Client: My nanobody targets a putative Se/S carrier protein-like domain-containing protein from Bacillota. How does the starting design sit on it?

Target: MPLTDFFVLAFDSTHHAIQAEKFLKEAGLKIEVLPTPRDITASCGLSIKFHMDHIEKVKEVIDVSQPTVKLYRGLRLERKTIYLEEEL

Starting nanobody: QVQLVESGGGLVQVGGSLRLSCVVSGSIGLGSRMGWYRQAPGKRREMVADINFDGDPEYAGSVKGRFTISRDNAKKTSYLQMNNVKPEDTGVYYCRLKLRRDYWGQGTQVTVSS

In silico complex, binder last:
């Protein structure tokens, strides 16, 4: 059973999602902007996916402890992905 | 690396005004706080003003109503507008950027002459 190896950032607003994309790209991180998965409760329909190996570099440019952003780990179970909120 | 450079310090008369600027080289980060602290001779460094990423300010009681902090994220700059200055405002003013780490400037001297 394969586990996924990625995180998703969900945001309280489109403004914060767009700013996060900008800061992450400026830092040279490979990211994917995607529609917020249905299983994630968020105020904003845009989320950012990145490989879990980049978590420390992401934390250098995004304060993931703020209430404006939530961090989720994706777990793939056959045909679906489950999202578990991470507290770092 | 992130570096902070203050400018605008100097001599100002009691009741006068002065504007401090702090420019950040490098990333300011999402969710960062920017602030101004000061230290007078023989005293501990104290917070003067602080502002979150979205522009919501906080002030020390001793400067509330006289000082205004602002930030321009596009210019990576914070400003401290000091109005109606008093002798007790004399000191070295340091800018601060707080994200995951704390970054401090070298400080700029403000001297209020009576």
């Amino acid at each position: 059973m394969p586990l996924t190896d990625f995180f998703v950032l969900a945001f309280d607003s489109t403004h914060h999602a767009i700013q996060a994309e900008k800061f992450l790209k400026e830092a040279g991180l490979k990211i994917e902007v995607l529609p917020t998965p249905r299983d994630i409760t968020a105020s904003c329909g845009l989320s950012i996916k990145f490989h879990m190996d980049h978590i420390e570099k992401v934390k250098e440019v995004i304060d993931v402890s703020q209430p404006t952003v939530k961090l989720y780990r994706g777990l793939r179970l056959e045909r679906k992905t489950i999202y578990l909120e991470e507290e770092l | 690396q992130v570096q902070l450079v203050e400018s605008g310090g100097g001599l100002v008369q009691v009741g006068g005004s002065l504007r401090l600027s702090c420019v950040v080289s490098g990333s300011i980060g999402l969710g960062s706080r920017m602030g101004w602290y000061r230290q007078a001779p023989g005293k501990r460094r104290e917070m003067v003003a602080d502002i979150n990423f979205d522009g919501d300010p906080e002030y020390a009681g001793s400067v509330k109503g006289r000082f205004t902090i602002s930030r321009d994220n596009a210019k990576k700059t914070s400003y401290l507008q000091m109005n109606n200055v008093k002798p007790e405002d004399t000191g070295v003013y340091y800018c601060r950027l707080k994200l995951r780490r704390d970054y401090w400037g070298q400080g700029t001297q403000v001297t209020v002459s009576s």

Consultant: Numbering each chain sequentially, CDR1 residues I28 and L30 lean on target F23, and L30 also touches target A20 and I62 and makes backbone hydrogen bonds with target V61 and D63. In CDR2, F53 meets target F23 and D54 hydrogen-bonds to target H16. In CDR3, L99 rests against target V61 and D63, R100 forms salt bridges with target E56 and E60, and R101 pairs with E60 too. All structures and binding changes here are computed predictions, unconfirmed by measurement.

Client: If we introduce L30F+F53W, should we expect the binder to improve?

Consultant: Yes, improvement is expected. F30 keeps the leucine's contacts and adds target H16 and Q19. W53 stays against target F23 and also meets Q19, making a hydrogen bond that phenylalanine's side chain cannot. Either mutation could be responsible, and both enter the parent, our best design so far.

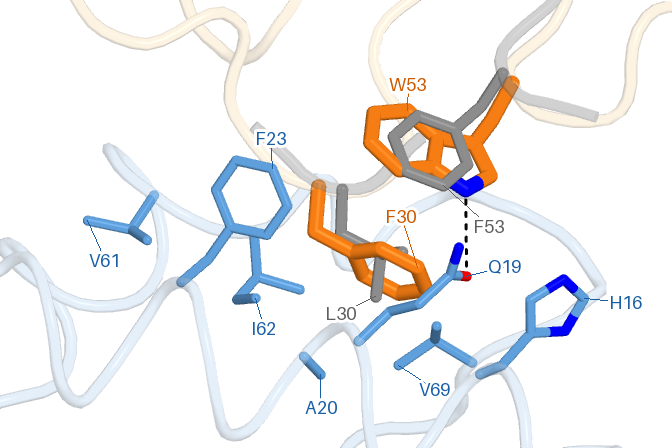
L30F+F53W near target H16, Q19 and F23, with old side chains gray, new ones orange and target residues blue. In every panel, a dashed line is a polar contact in that particular model; some don't hold up in repeat predictions, and the text doesn't count them.

Client: What's the verdict on L99S?

Consultant: Unfavourable, with much weaker predicted binding. The leucine lies against target V61 and D63, and with serine the complex has no reliable placement. Losing that nonpolar bulk probably unsettles CDR3.

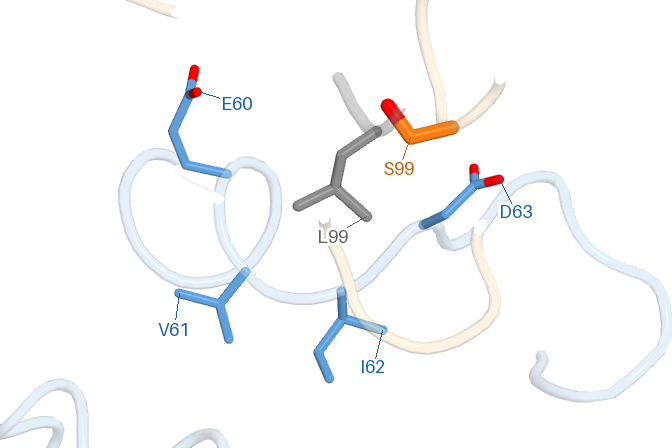
L99S beside target V61, I62 and D63.

Client: Is the R100E variant worse at binding than the parent?

Consultant: Yes, it is predicted to be far worse. Glutamate still touches target K59, and binder L99 gains contact with target E60, but the salt bridges to target E56 and E60 vanish. Facing two acids with another acid likely outweighs any relief from removing a positive charge near K59.

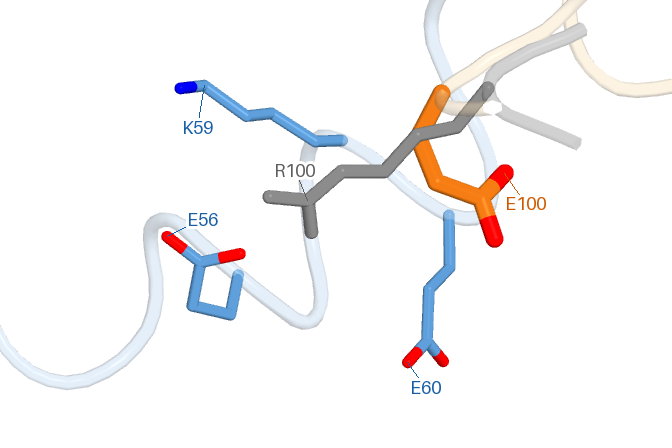
R100E among target E56, K59 and E60.

Client: I'm planning to introduce G29A+R101S. What happens to binding?

Consultant: Predicted binding decreases sharply, and the model finds no convincing arrangement. Binder G29 only grazes target F23 and V61, while R101 supplies a salt bridge to target E60 that serine cannot. The lost charge or the added methyl could be to blame.

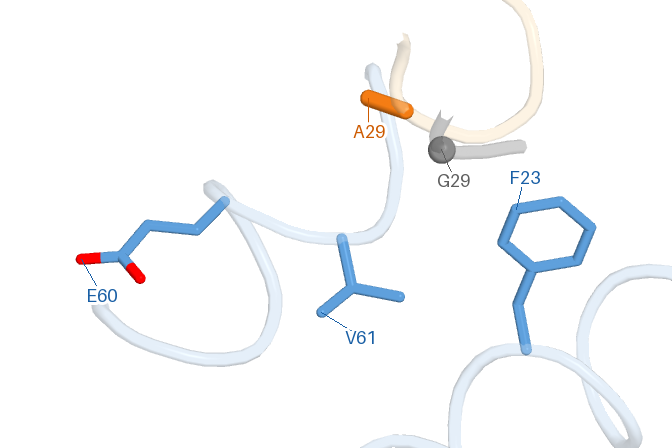
The G29A part of the variant, near target F23, E60 and V61.

Client: Does D54L favour binding or disfavour it?

Consultant: The prediction disfavours it. Aspartate hydrogen-bonds to target H16, whereas leucine merely brushes H16 and target T68. This spot seems to suit a polar partner for the histidine.

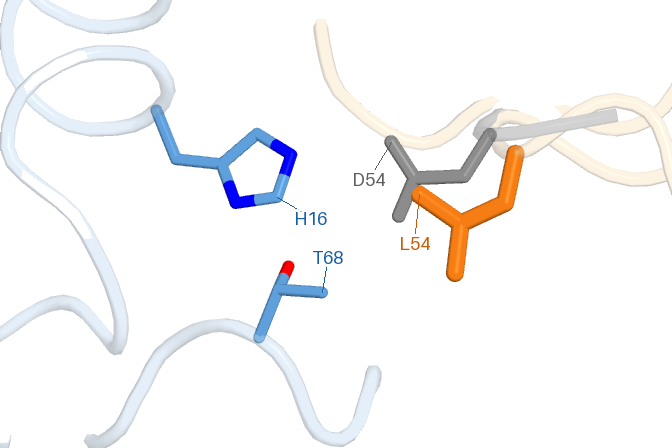
D54L near target H16 and T68.

Client: Should we expect F30L+G31F to improve the binder?

Consultant: Yes, improvement is expected. Binder G31 hardly reaches target D63 and Q66, but phenylalanine settles among target F11, H16, I62, Q66, T68 and V69. The restored L30 gives up target H16 and keeps its backbone bonds. Binder I28 loses target F23, W53 keeps its hydrogen bond to target Q19 but otherwise draws back from it, and L99 leaves target V61. Filling a partly hydrophobic hollow plausibly outweighs those losses, though neither mutation is isolated. Both join the parent.

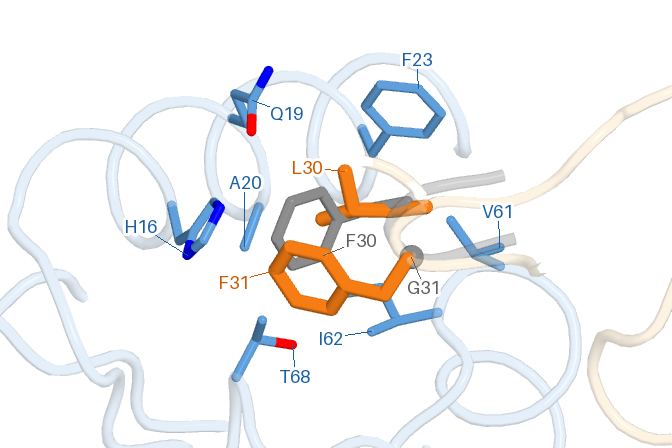
F30L+G31F against target H16, F23, I62 and T68.

Client: What's the verdict on G29K?

Consultant: Unfavourable, with weaker binding predicted. Lysine hydrogen-bonds to the backbone of target K59 and lies along target E60 through D63. However, binder R100 loses its salt bridge to target E56 and its contact with K59, so the new side chain may be displacing a useful neighbour.

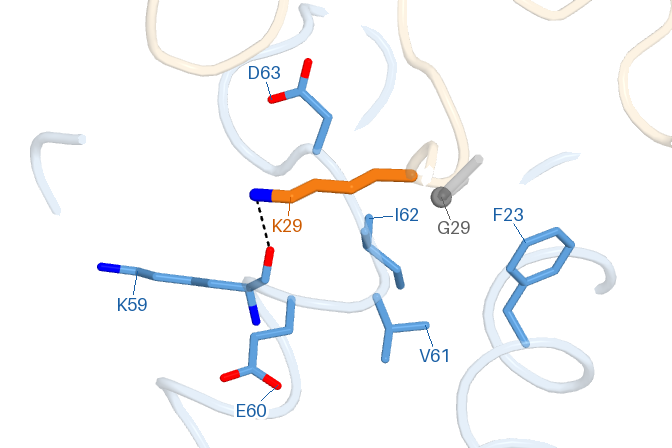
G29K alongside target K59 through D63.

Client: Is I28L worse than the parent?

Consultant: No, it is predicted to be about equivalent. Neither isomer holds a lasting contact with the target in this setting, so the parent keeps I28.

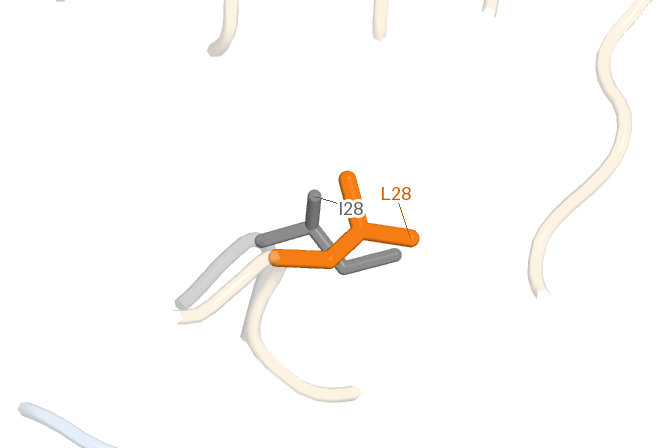
I28L, with no target residue close enough to draw.

Client: What happens to binding with L30I+K98E?

Consultant: Predicted binding decreases steeply, with no dependable docking. In the parent, L30 nestles against target Q19, A20, F23 and I62, and CDR3's K98 forms a salt bridge with target D63. Glutamate would repel that aspartate, and isoleucine's branching near the backbone might disturb CDR1. Their effects can't be separated.

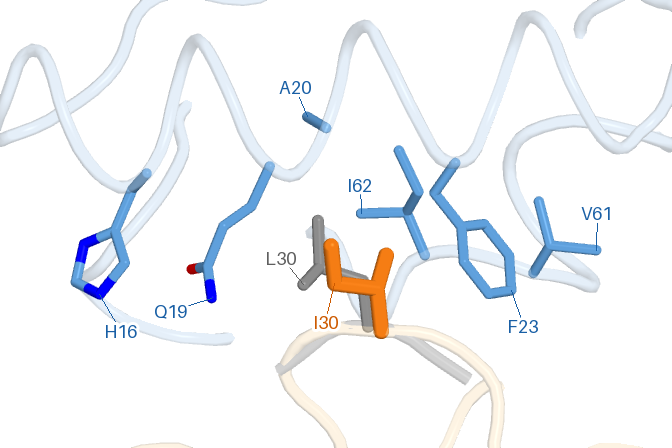
The L30I part of the variant, near target Q19, A20, F23 and I62.

Client: Does L30I+L99R favour binding or disfavour it?

Consultant: The prediction strongly disfavours it, and again the placement is uncertain. Besides altering L30, it puts a long, charged side chain where L99 meets target I62 and D63. Both variants containing L30I fare badly, which makes isoleucine suspect, but each carries another plausible cause.

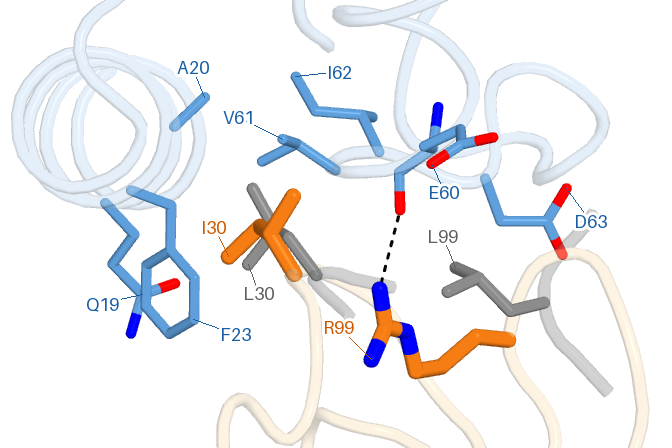
L30I+L99R near target F23, I62 and D63.

Client: If we introduce L30F+D54Y, should we expect an improvement?

Consultant: No, expect a large decline. F30 reaches target H16 again, and Y54 touches that histidine without aspartate's hydrogen bond. Binder I28 and L99 gain contacts, but F31 loses target F11 and T68, and W53 loses its bond to target Q19. The extra rings may crowd the area around H16, which would explain why F30 can feature in an earlier gain, before F31 is present.

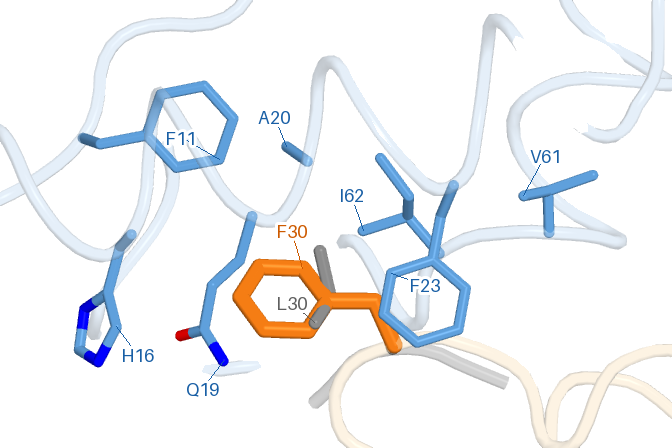
The L30F part of the variant, near target F11, H16, Q19 and F23.

Client: What's the verdict on F31Y+R33K?

Consultant: Unfavourable, with weaker predicted binding. Y31 gains a hydrogen bond to target T68 and touches target D63, but loses target F11. K33, also in CDR1, drops arginine's contact with target Q66. Binder L99 regains target V61, while D54 loses its bond to target H16. The hydroxyl may shift the ring, though the lysine could equally account for the decline.

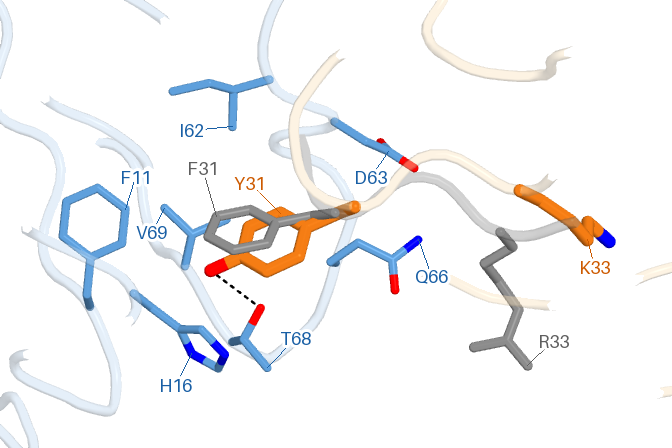
F31Y+R33K near target F11, Q66 and T68.

Client: Is the W53H variant worse than the parent?

Consultant: Yes, far worse in the prediction. Histidine touches target T68 instead of bonding to target Q19 and resting on target F23. The smaller ring apparently cannot serve both of those helix residues as tryptophan does.

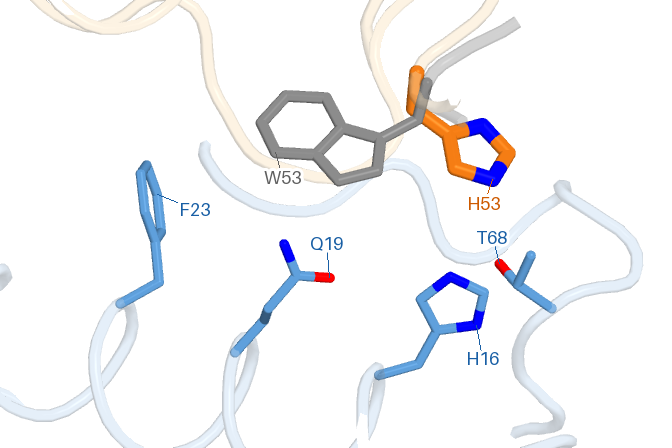
W53H with target Q19, F23 and T68.

Client: I'm planning K98R+L99S. What happens to binding?

Consultant: It is predicted to decrease. R98 keeps the positive charge but not the salt bridge to target D63, and S99 only skims D63 where leucine also covers target I62. Charge alone seems insufficient without the right geometry. The drop is milder than for L99S alone, but the parent differs, so we can't credit arginine.

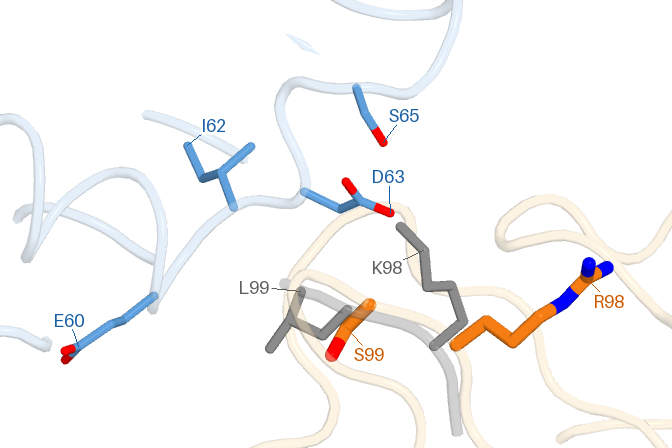
K98R+L99S near target I62 and D63.

Client: Does G29V favour binding or disfavour it?

Consultant: The model disfavours it. Valine meets target I62 and D63, in place of glycine's faint contact with target F23 and V61. Those contacts don't explain the decline. Perhaps CDR1 needs a backbone shape that comes easily only to glycine.

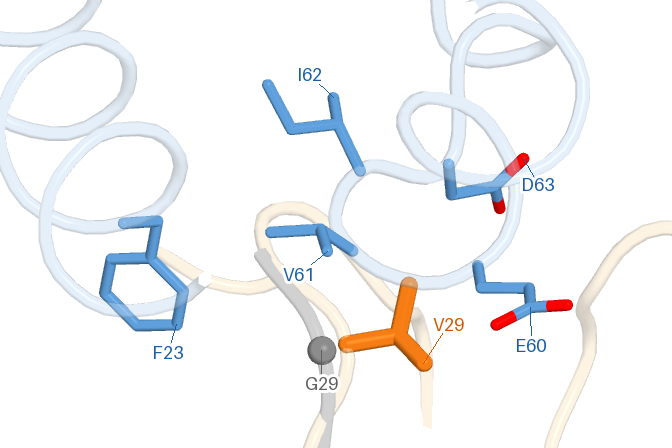
G29V near target V61, I62 and D63.

Client: Should we expect G29L+W53L to improve the binder?

Consultant: No, expect a large decline, with no trustworthy bound arrangement. One leucine adds bulk at the CDR1 glycine, and the other cannot make tryptophan's hydrogen bond to target Q19. Single mutations at each position already do poorly, so both may contribute.

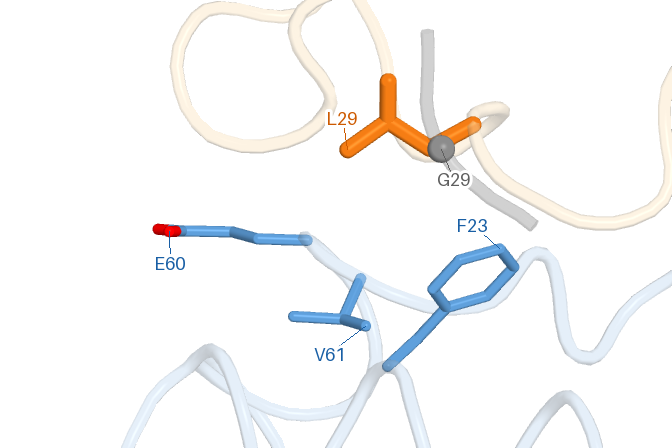
The G29L part of the variant, near target F23, E60 and V61.

Client: What's the verdict on G29E?

Consultant: Unfavourable, with far weaker predicted binding and no settled position on the target. Beyond replacing glycine, it would bring a negative charge near target E60 and D63, which may compound the cost.

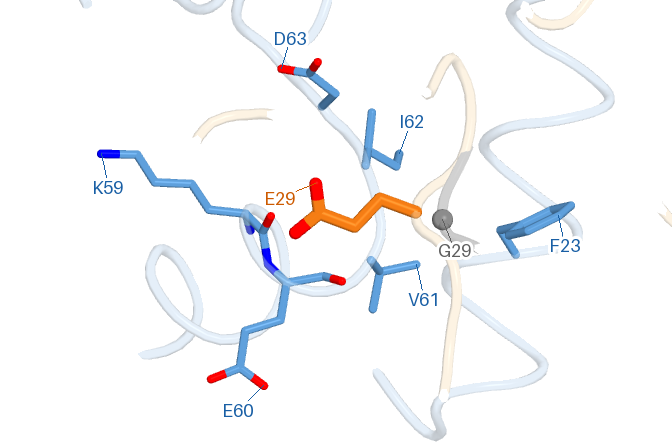
G29E near target K59, E60 and D63.

Client: Is G29I worse than the parent?

Consultant: Yes, it is predicted to be much worse. Like valine, isoleucine reaches target I62 and D63, and binder I28 even regains target F23. The added contacts don't account for this outcome, which again suggests a cost to the loop's shape.

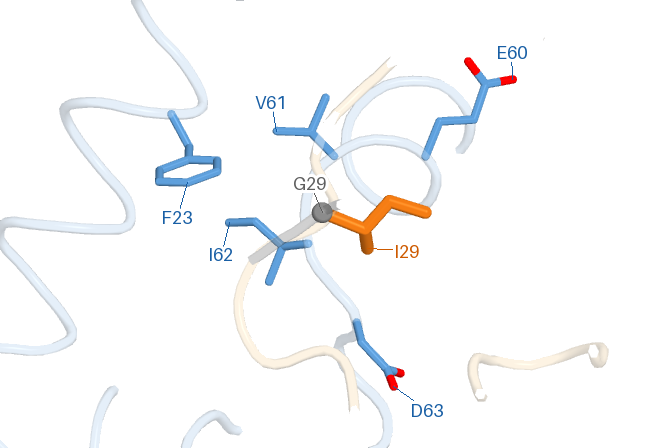
G29I near target F23, I62 and D63.

Client: What happens to binding if I introduce D102S?

Consultant: Predicted binding increases, and the mutation is kept. Neither residue at this CDR3 position makes a stable target contact, so the contacts offer no explanation. Removing a negative charge may help the approach to an acidic surface, or may alter the loop's conformation.

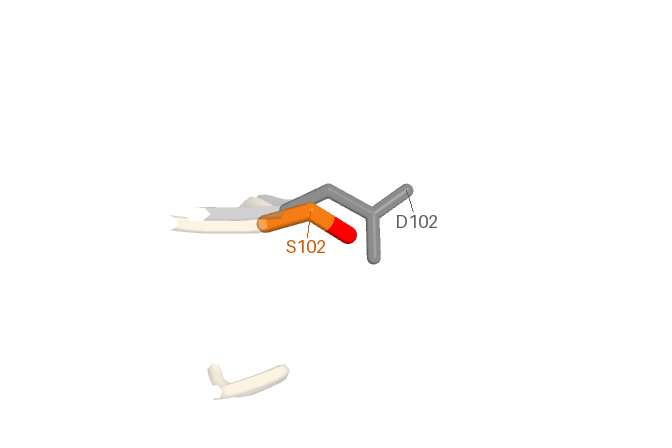
D102S, with no target residue close enough to draw.

Client: Which design comes out best overall?

Consultant: The one carrying G31F+F53W+D102S, with position 30 back at leucine. It is predicted to bind far better than the start, and its interface is modelled with confidence.

Final nanobody: QVQLVESGGGLVQVGGSLRLSCVVSGSIGLFSRMGWYRQAPGKRREMVADINWDGDPEYAGSVKGRFTISRDNAKKTSYLQMNNVKPEDTGVYYCRLKLRRSYWGQGTQVTVSS

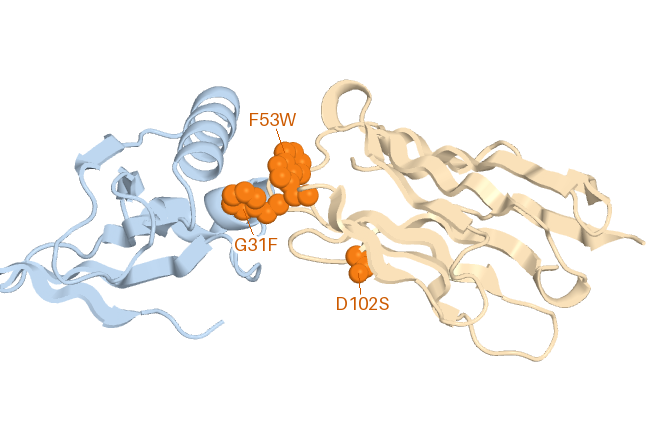
The final complex, with the target pale blue, the binder pale orange and side chains that differ from the start as orange spheres.

Client: So what does this target want from a binder?

Consultant: The predictions favour a hydrophobic centre with polar partners around it. In CDR1, leucine at 30 covers target A20, F23 and I62 while its backbone bonds to target V61 and D63. Phenylalanine at 31 fills the hollow by target F11, I62 and V69, and R33 meets target Q66. In CDR2, position 53 suits tryptophan, a large ring that can hydrogen-bond to target Q19, and 54 suits aspartate facing target H16.

For the target's acidic stretch, they favour K98 opposite D63 and R100 opposite E56, with nonpolar L99 between them and neutral serine over aspartate at 102. Binder R101's role is unresolved, since it changes only in a pair and its salt bridge is absent from the final model.

They argue against replacing binder G29, putting acids opposite the target's acids, shrinking W53 or L99 and, less certainly, crowding more rings around target H16. Extra contacts can accompany weaker predicted binding, especially when established ones are lost.